# Notebook: a nanobody against a DUF402 domain-containing protein

The target is a DUF402 domain-containing protein from Actinomycetota, and the sequence below may be one domain of it. The binder is a nanobody, a single antibody domain that reaches its target mainly through three loops, CDR1 to CDR3. Everything said here about structure or binding is calculated by a model; none of it has been measured at the bench.

Target sequence: MASETVRVVYTKYDGSAHRDYPARRLNEDDLGIWVGVTRGTTSVYHGQPSVEQIPFVLLIPHRAWWTGMFNPPPRTSEVYCDITTPARWEGDTVHIIDLDLDVSRRRDSGLIELRDEDEFEDHRVRFGYPDELVTEARAASRRLLVALGDGTEPFASAYREWLSTVAG

Starting binder sequence: QVQLQESGGGLVQPGGSLRLSCAASGSVDSFHREGWYRQAPGKQREQVATILFLGITFYADSVKGRFTISRDNAKNTVYLQMNSLKPEDTAVYYCNALLPRDGSGGTLSWGQGTQVTVSS

This is the structural model for those sequences.
């Protein structure tokens, strides 16, 4: 049986630390692997530890160029997707390269936004992003801008099943 | 400071093979991204192959299926295996590496280049 605990590791393209936290394996489906983070989990963001006050679930797709974070109230971002390279697993650790762009949906308004285009362009030049990577990152962002709002699962409602398992 | 040295270039007939090596030396213990670029006379330098940690790779369309990038972490060396070489592959080949941000601020380091000539 697969371990119930996984380690989720995000780095930036240059290898610098971004996010690092333990999570509970919840499910695997055709889209990917669902993991959950409960209240009280210690996570690290840019080398700074903090304790998660609000639980969330993360969908780690098998082959897509994004990861999807799903949040309960009171978080203002209901859905928060990072544009990434496809995830790579080493045992129970998943490695994900963050590509700067993110697409989110606000809980209060349903507004869907693409963020950090300026950071993406800066890193594209400074880090020398390969052309294929740029193409895939932009395509993923465009697809998510539509999918978060057009009734596409799991963004419409299916994520709520997994959220309920970590929120209590 | 990291120094990169390419080797393995030379003269080869069309259809032949070469393996380029890029050895790293200096104070950096690891790289998070390495690549091969090439520049033919009168042309701009172009990306050939890139390898990230965990073995994620990217290739220029012109070399897909013929060239393979790989890394030997124990030797701090990146390789470019070039098969089915064509005259249009003639160029100076450069390797580069992206240094960790905490060390060098995310700056690309470049080698001095190695000449590959494909001709009958």
């Amino acid at each position: 049986m697969a371990s119930e605990t996984v380690r989720v590791v995000y780095t930036k393209y240059d290898g610098s630390a971004h996010r690092d936290y333990p999570a509970r394996r919840l499910n695997e489906d055709d889209l990917g692997i669902w993991v959950g983070v409960t209240r009280g989990t210690t996570s690290v963001y840019h080398g700074q530890p903090s304790v998660e006050q609000i639980p969330f679930v993360l969908l780690i797709p098998h082959r897509a160029w994004w990861t999807g974070m799903f949040n309960p109230p009171p978080r203002t971002s209901e859905v928060y997707c990072d544009i990434t390279t496809p995830a790579r697993w080493e045992g129970d650790t998943v490695h994900i390269i963050d590509l700067d762009l993110d697409v989110s949906r606000r809980r209060d308004s349903g507004l869907i936004e693409l963020r950090d285009e300026d950071e993406f362009e800066d890193h594209r030049v400074r880090f020398g992003y390969p052309d294929e990577l740029v193409t895939e990152a932009r395509a993923a962002s465009r697809r998510l801008l539509v999918a978060l709002g057009d009734g596409t699962e799991p963004f419409a409602s299916a994520y709520r099943e997994w959220l309920s398992t970590v929120a209590g | 400071q990291v120094q990169l040295q390419e080797s393995g270039g030379g003269l080869v007939q069309p259809g032949g093979s070469l393996r380029l090596s890029c050895a790293a030396s200096g104070s950096v213990d690891s790289f998070h991204r390495e690549g091969w670029y090439r520049q033919a006379p009168g042309k701009q330098r172009e990306q050939v192959a890139t390898i990230l940690f965990l073995g994620i790779t990217f290739y220029a369309d012109s070399v897909k299926g013929r060239f393979t990038i790989s890394r030997d972490n124990a030797k701090n060396t990146v390789y470019l295996q070039m098969n089915s070489l064509k005259p249009e592959d003639t160029a100076v080949y450069y390797c580069n590496a992206l240094l960790p941000r905490d060390g060098s601020g995310g700056t690309l380091s470049w080698g001095q280049g190695t000449q590959v000539t494909v001709s009958s």

Residues are numbered sequentially along each chain, so the nanobody positions do not follow an antibody numbering scheme.

The site on the target is mixed. A loop from K12 to A17 lies beside strand residues T11, R88, H95 and I97. Further loop residues, W65, T85, P86 and P130, join a helical patch of F127, E132 and L133. The surface therefore offers greasy and aromatic patches, positive charge at R88 and negative charge at E132.

In the starting model, binder CDR1 places H32 against target D14 and G15, while R33 hydrogen-bonds to Y13 and to the backbone of G128. In CDR2, T50 rests on P130, L52 on Y13 and I97, F53 on I97, and L54 on R88, E90 and H95, with a backbone hydrogen bond to R88. F58 sits among W65, P130, E132 and L133. Framework residue K64 forms a salt bridge with E132, and CDR3 residue L98 meets Y13, D14 and F127. This design is the baseline to begin with.

## I56->Y

Binder position 56 is in CDR2. The isoleucine there makes only slight contact with target T85, P86 and R88. The mutation exchanges a compact greasy side chain for a larger aromatic one with a hydroxyl group.

Carrying I56->Y, the binder forms a predicted interaction with the target that is stronger than the baseline's. Y56 now hydrogen-bonds to T85 and to the backbone of P86, and lies against T85, R88 and I97. The likely reason is that tyrosine has the reach and polarity to use a spot isoleucine leaves mostly empty. Y56 joins the baseline.

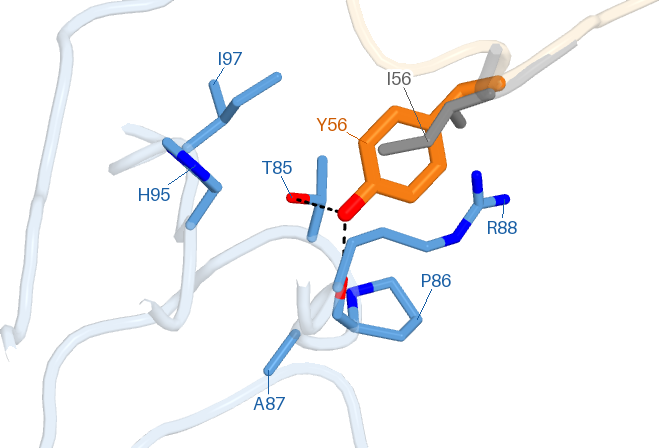
Close-up of I56->Y, with the old side chain in gray, the new one in orange and target residues including T85, P86, R88 and I97 in blue. Throughout, dashed lines are the polar contacts of just the one model drawn; only those that persist from model to model count as bonds in the text.

## T50->Y

T50, also in CDR2, is a small residue resting on target P130. The mutation puts a bulky aromatic ring in its place.

Looked at T50->Y today. Predicted call: sharply reduces binding. The model no longer settles on a trustworthy placement, so no new contacts can be read. Tyrosine's extra bulk is probably too much for this position. T50 stays.

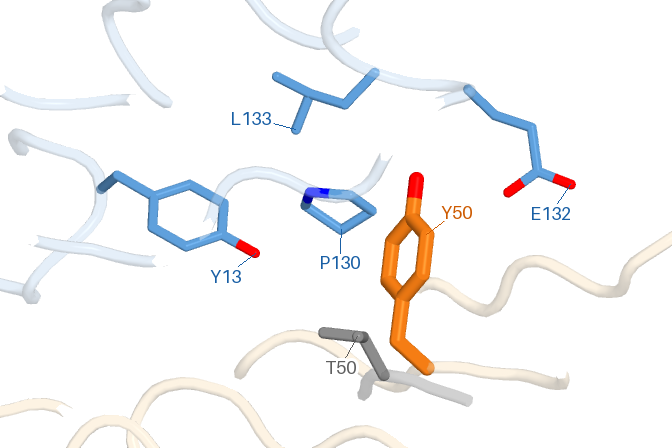
Close-up of T50->Y, with target residues Y13, P130, E132 and L133.

## S104->E

S104 is in CDR3 and only grazes target R126. The mutation replaces a small neutral side chain with a longer, negatively charged one, near a positive target residue.

Modeling suggests that, upon S104->E, the binder retains its affinity for the target, with no clear difference from the baseline. E104 still only grazes R126. Opposite charges attract, but here the pair apparently stays too loosely engaged to matter. The baseline keeps S104.

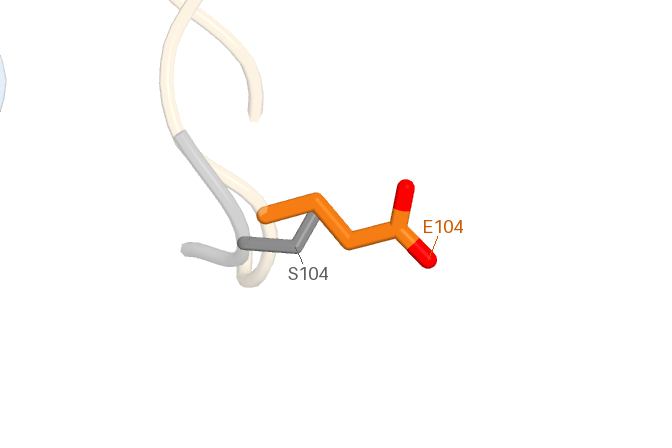
Close-up of S104->E, where no target residue is close enough to be drawn.

## G105->V

Next along CDR3, G105 passes lightly by target D14, R126 and F127. The mutation gives this glycine a branched, greasy side chain.

Bearing the G105->V substitution, the binder is predicted to bind the target far less strongly. Its placement becomes unreliable, and no contacts for V105 can be trusted. Valine is bulkier and allows the backbone less freedom than glycine, which may disturb the loop. G105 stays.

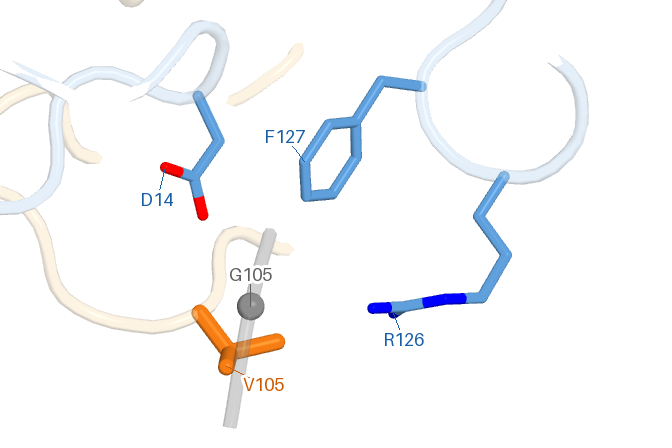
Close-up of G105->V, laid onto the earlier design's pose, with target residues D14, R126 and F127.

## L54->N

L54 sits in CDR2, where its backbone hydrogen-bonds to target R88 and its side chain rests on H95. The mutation swaps a greasy side chain for a polar amide, in a baseline that carries Y56.

Relative to the baseline, the design with L54->N is predicted to bind far worse. The model gives no dependable placement for N54. A plausible reason is the loss of leucine's greasy surface beside H95. L54 stays.

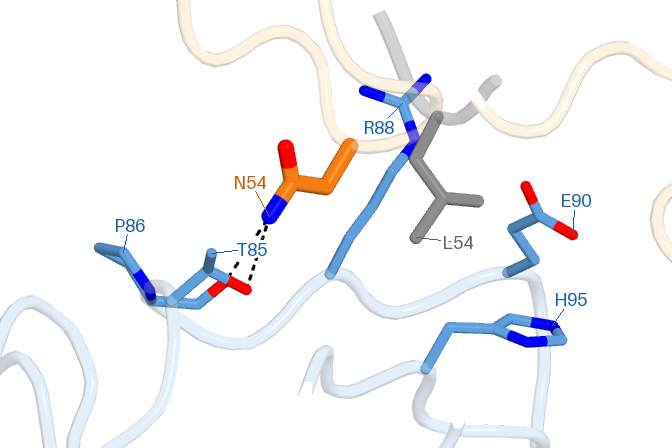
Close-up of L54->N, with target residues T85, P86, R88, E90 and H95.

## Y56->L

This design returns to CDR2 position 56. Y56 hydrogen-bonds to target T85 and to the backbone of P86, and lies against T85, R88 and I97. The mutation removes the ring and hydroxyl, leaving a smaller, purely greasy side chain.

Carrying Y56->L, the binder forms a predicted interaction with the target that is stronger than the baseline's. L56 itself keeps only T85, but the whole pose shifts. R33 gains a hydrogen bond to the backbone of Y13, F53 reaches H95, and the backbone of Y59 hydrogen-bonds to E132. In exchange, H32 loses D14, T50 loses P130 and L98 loses Y13. The gain probably comes from this rearrangement, since L56 makes fewer contacts than Y56 did. L56 joins the baseline.

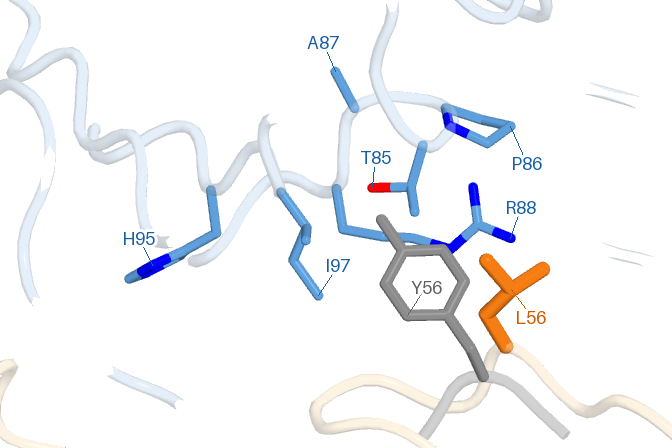
Close-up of Y56->L, with target residues including T85, P86, R88 and I97.

## S104->F

In the shifted pose, CDR3 residue S104 lies at the edge of target G15 and S16, with little real contact. The mutation introduces a large aromatic side chain.

Looked at S104->F today. Predicted call: sharply reduces binding. F104 shows the same faint contact with G15 and S16 as the serine did, so the contacts do not explain the size of the loss. A large greasy ring that finds no partner on the target may simply be a poor fit here. S104 stays.

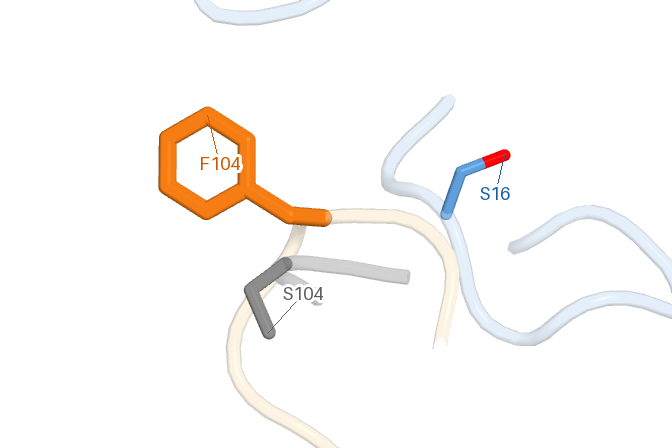
Close-up of S104->F, with target residue S16.

## R33->M

R33, in CDR1, lies against target Y13 and hydrogen-bonds to its backbone. The mutation keeps a long side chain but removes the positive charge and the hydrogen-bonding group.

Modeling suggests that, upon R33->M, the binder loses much of its affinity for the target. No placement of M33 is reliable. Methionine can offer greasy contact with Y13 but cannot replace arginine's side-chain hydrogen bond, which is the likely cost. R33 stays.

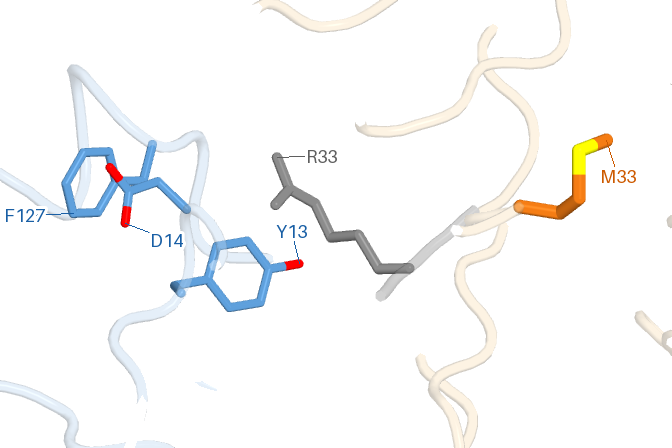
Close-up of R33->M, laid onto the earlier design's pose, with target residues Y13, D14 and F127.

## L54->S

With L56 in the baseline, CDR2 residue L54 rests on target R88 and H95. The mutation leaves a much smaller, polar side chain.

Bearing the L54->S substitution, the binder is predicted to bind the target with essentially unchanged strength. S54 gives up H95 but stays on R88, with a backbone hydrogen bond to it. Neighboring F53 picks up R88 and I97, while L56 loses T85. Those gains may offset the lost greasy contact. The baseline keeps L54.

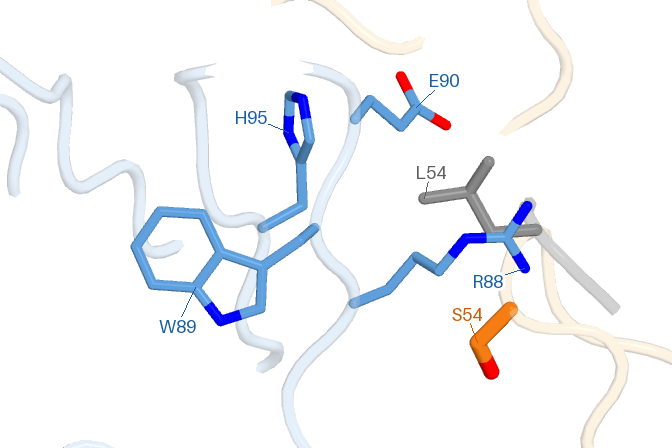
Close-up of L54->S, with target residues R88, W89, E90 and H95.

## L54->N, now beside L56

The asparagine mutation comes back in the newer baseline, where L54 touches target R88 and H95.

Relative to the baseline, the design with L54->N is predicted to bind worse, though here the model does hold a pose. N54 loses H95, keeps R88 and adds a backbone hydrogen bond to it, while F53 gains I97. Serine shows a very similar pattern without the penalty, so the contacts do not explain why asparagine falls behind. L54 stays.

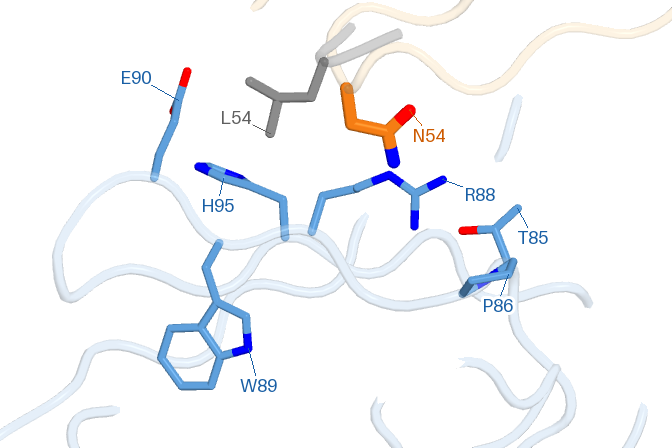
Close-up of L54->N beside L56, with target residues including R88, E90 and H95.

## T50->S

In the current pose, CDR2 residue T50 makes only light contact with target Y13 and P130. The mutation is small: it removes one methyl group and keeps the hydroxyl.

Carrying T50->S, the binder forms a predicted interaction with the target that is weaker than the baseline's. S50 keeps the same light contacts, but binder D61 now sits close to target D131. Two negative charges repel, which may contribute to the loss. T50 stays.

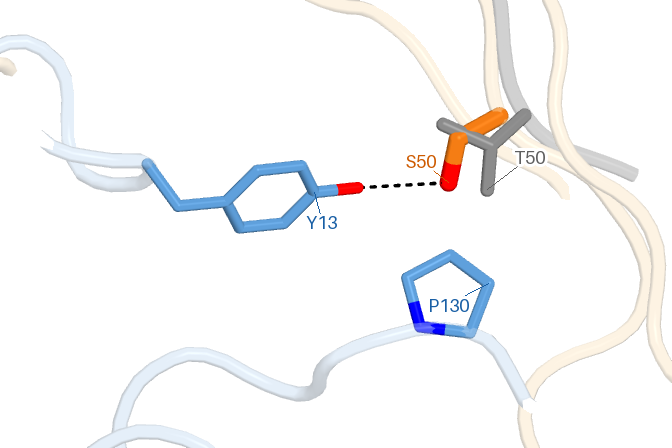
Close-up of T50->S, with target residues Y13 and P130.

## F58->W

CDR2 residue F58 is surrounded by target W65, P130, E132 and L133. The mutation keeps an aromatic side chain but makes it larger.

Looked at F58->W today. Predicted call: sharply reduces binding. The model loses a dependable pose, so W58 has no contacts worth reading. Tryptophan's larger ring system is probably too big for a spot that phenylalanine already fills. F58 stays.

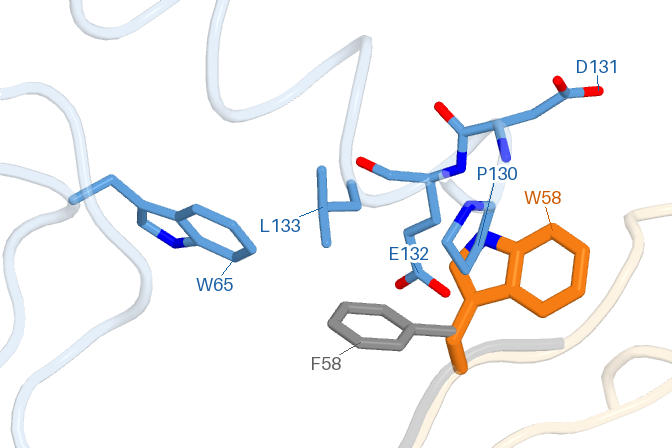
Close-up of F58->W, laid onto the earlier design's pose, with target residues W65, P130, D131, E132 and L133.

## L54->F

Position 54 comes up once more, with L54 still resting on target R88 and H95. This mutation replaces leucine with a larger, aromatic side chain.

Modeling suggests that, upon L54->F, the binder gains affinity for the target. F54 holds R88 and H95, adds I97, and makes a backbone hydrogen bond to R88. The broader greasy surface is the likely source of the gain. F54 joins the baseline.

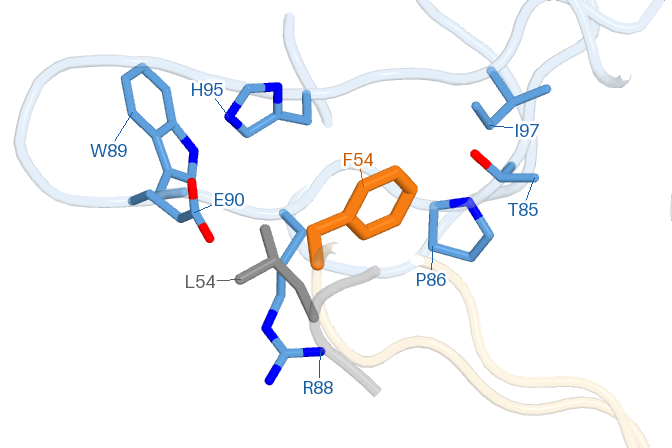
Close-up of L54->F, with target residues including R88, H95 and I97.

## L99->Q

L99 is in CDR3 and has no steady contact with the target. The mutation turns a greasy side chain into a polar one.

Bearing the L99->Q substitution, the binder is predicted to bind the target less strongly. Q99 has no steady contact either. Elsewhere, L52 gains I97, but G103 loses its backbone-to-backbone hydrogen bond with A17. The effect is probably indirect, perhaps through the shape of CDR3. L99 stays.

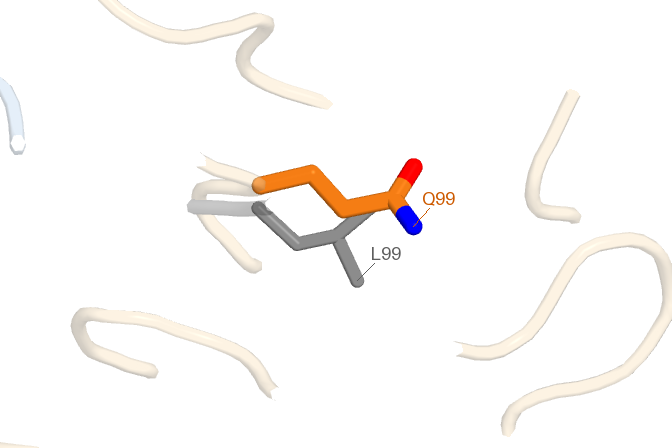
Close-up of L99->Q, where no target residue is close enough to be drawn.

## L56->Y

Tyrosine returns to CDR2 position 56, this time beside F54. The leucine it replaces rests on target T85.

Relative to the baseline, the design with L56->Y is predicted to bind worse. Y56 reaches W65, P86 and R88 but no longer T85, and the hydrogen bonds that tyrosine made earlier do not reappear. More contacts do not mean a better design here, and the listed ones do not explain the drop. L56 stays.

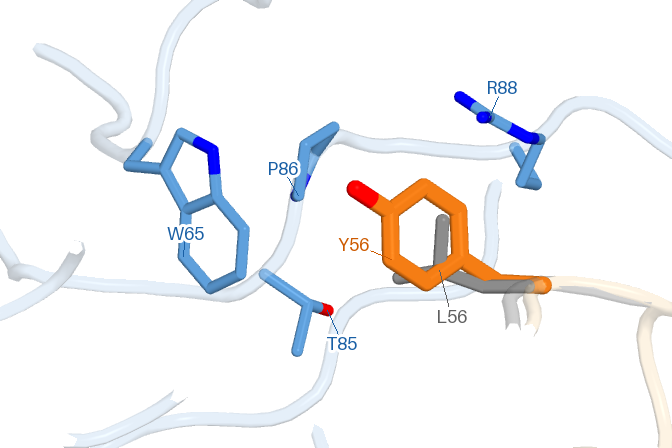
Close-up of L56->Y, with target residues W65, T85, P86 and R88.

## G106->S

G106, in CDR3, forms a backbone-to-backbone hydrogen bond with target D14. The mutation adds a small polar side chain.

Carrying G106->S, the binder forms a predicted interaction with the target that is far weaker than the baseline's. S106 only skims D14 and G15, and the backbone hydrogen bond is gone. Even a small side chain may keep the loop from sitting as closely as glycine does. G106 stays.

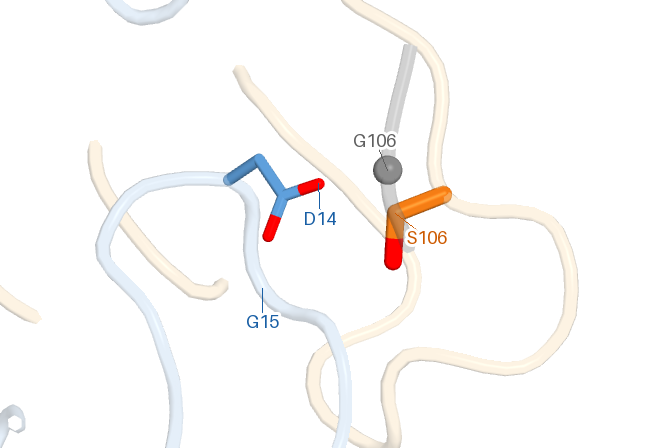
Close-up of G106->S, with target residues D14 and G15.

## The best design

The best design carries F54 and L56 in place of the starting L54 and I56. It is predicted to bind far better than the starting binder, and the model is moderately confident in its interface.

Final binder sequence: QVQLQESGGGLVQPGGSLRLSCAASGSVDSFHREGWYRQAPGKQREQVATILFFGLTFYADSVKGRFTISRDNAKNTVYLQMNSLKPEDTAVYYCNALLPRDGSGGTLSWGQGTQVTVSS

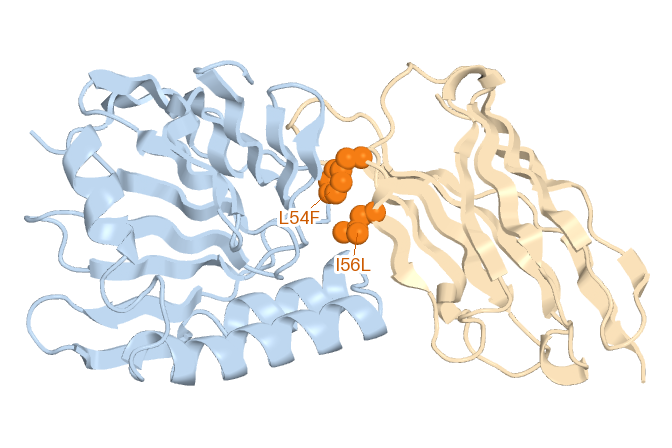
The whole final complex, with the target in pale blue, the binder in pale orange and the side chains that differ from the start as orange spheres.

## What this target wants from a binder

The predictions favor a greasy, well-fitted CDR2. Position 54 does best with phenylalanine against target R88, H95 and I97. Leucine and serine come out about level there, and asparagine is predicted to be worse in both settings. Position 56 favors leucine beside T85. Tyrosine improves on isoleucine in the starting pose but trails leucine in both comparisons, and leucine's first gain arrives with a shift of the whole pose. Leucine and isoleucine are never compared directly.

Position 58 wants an aromatic ring of phenylalanine's size among W65, P130, E132 and L133; tryptophan is predicted to be too much. Position 50 favors threonine, with tyrosine far worse and serine modestly so in the predictions.

In CDR1, position 33 calls for a side chain that can hydrogen-bond to the backbone of Y13, as arginine does and methionine cannot. The salt bridge from K64 to E132 is present at both start and finish, so a positive charge there looks worth keeping, though no design tests it.

In CDR3, the predictions favor leaving G105 and G106 as glycines, the latter facing D14, and keeping L99 greasy even though it has no steady contact. Position 104 tolerates glutamate but not phenylalanine. The broad caution is to avoid added bulk where the fit is already close, and to judge a mutation by the whole pose rather than by its own contacts.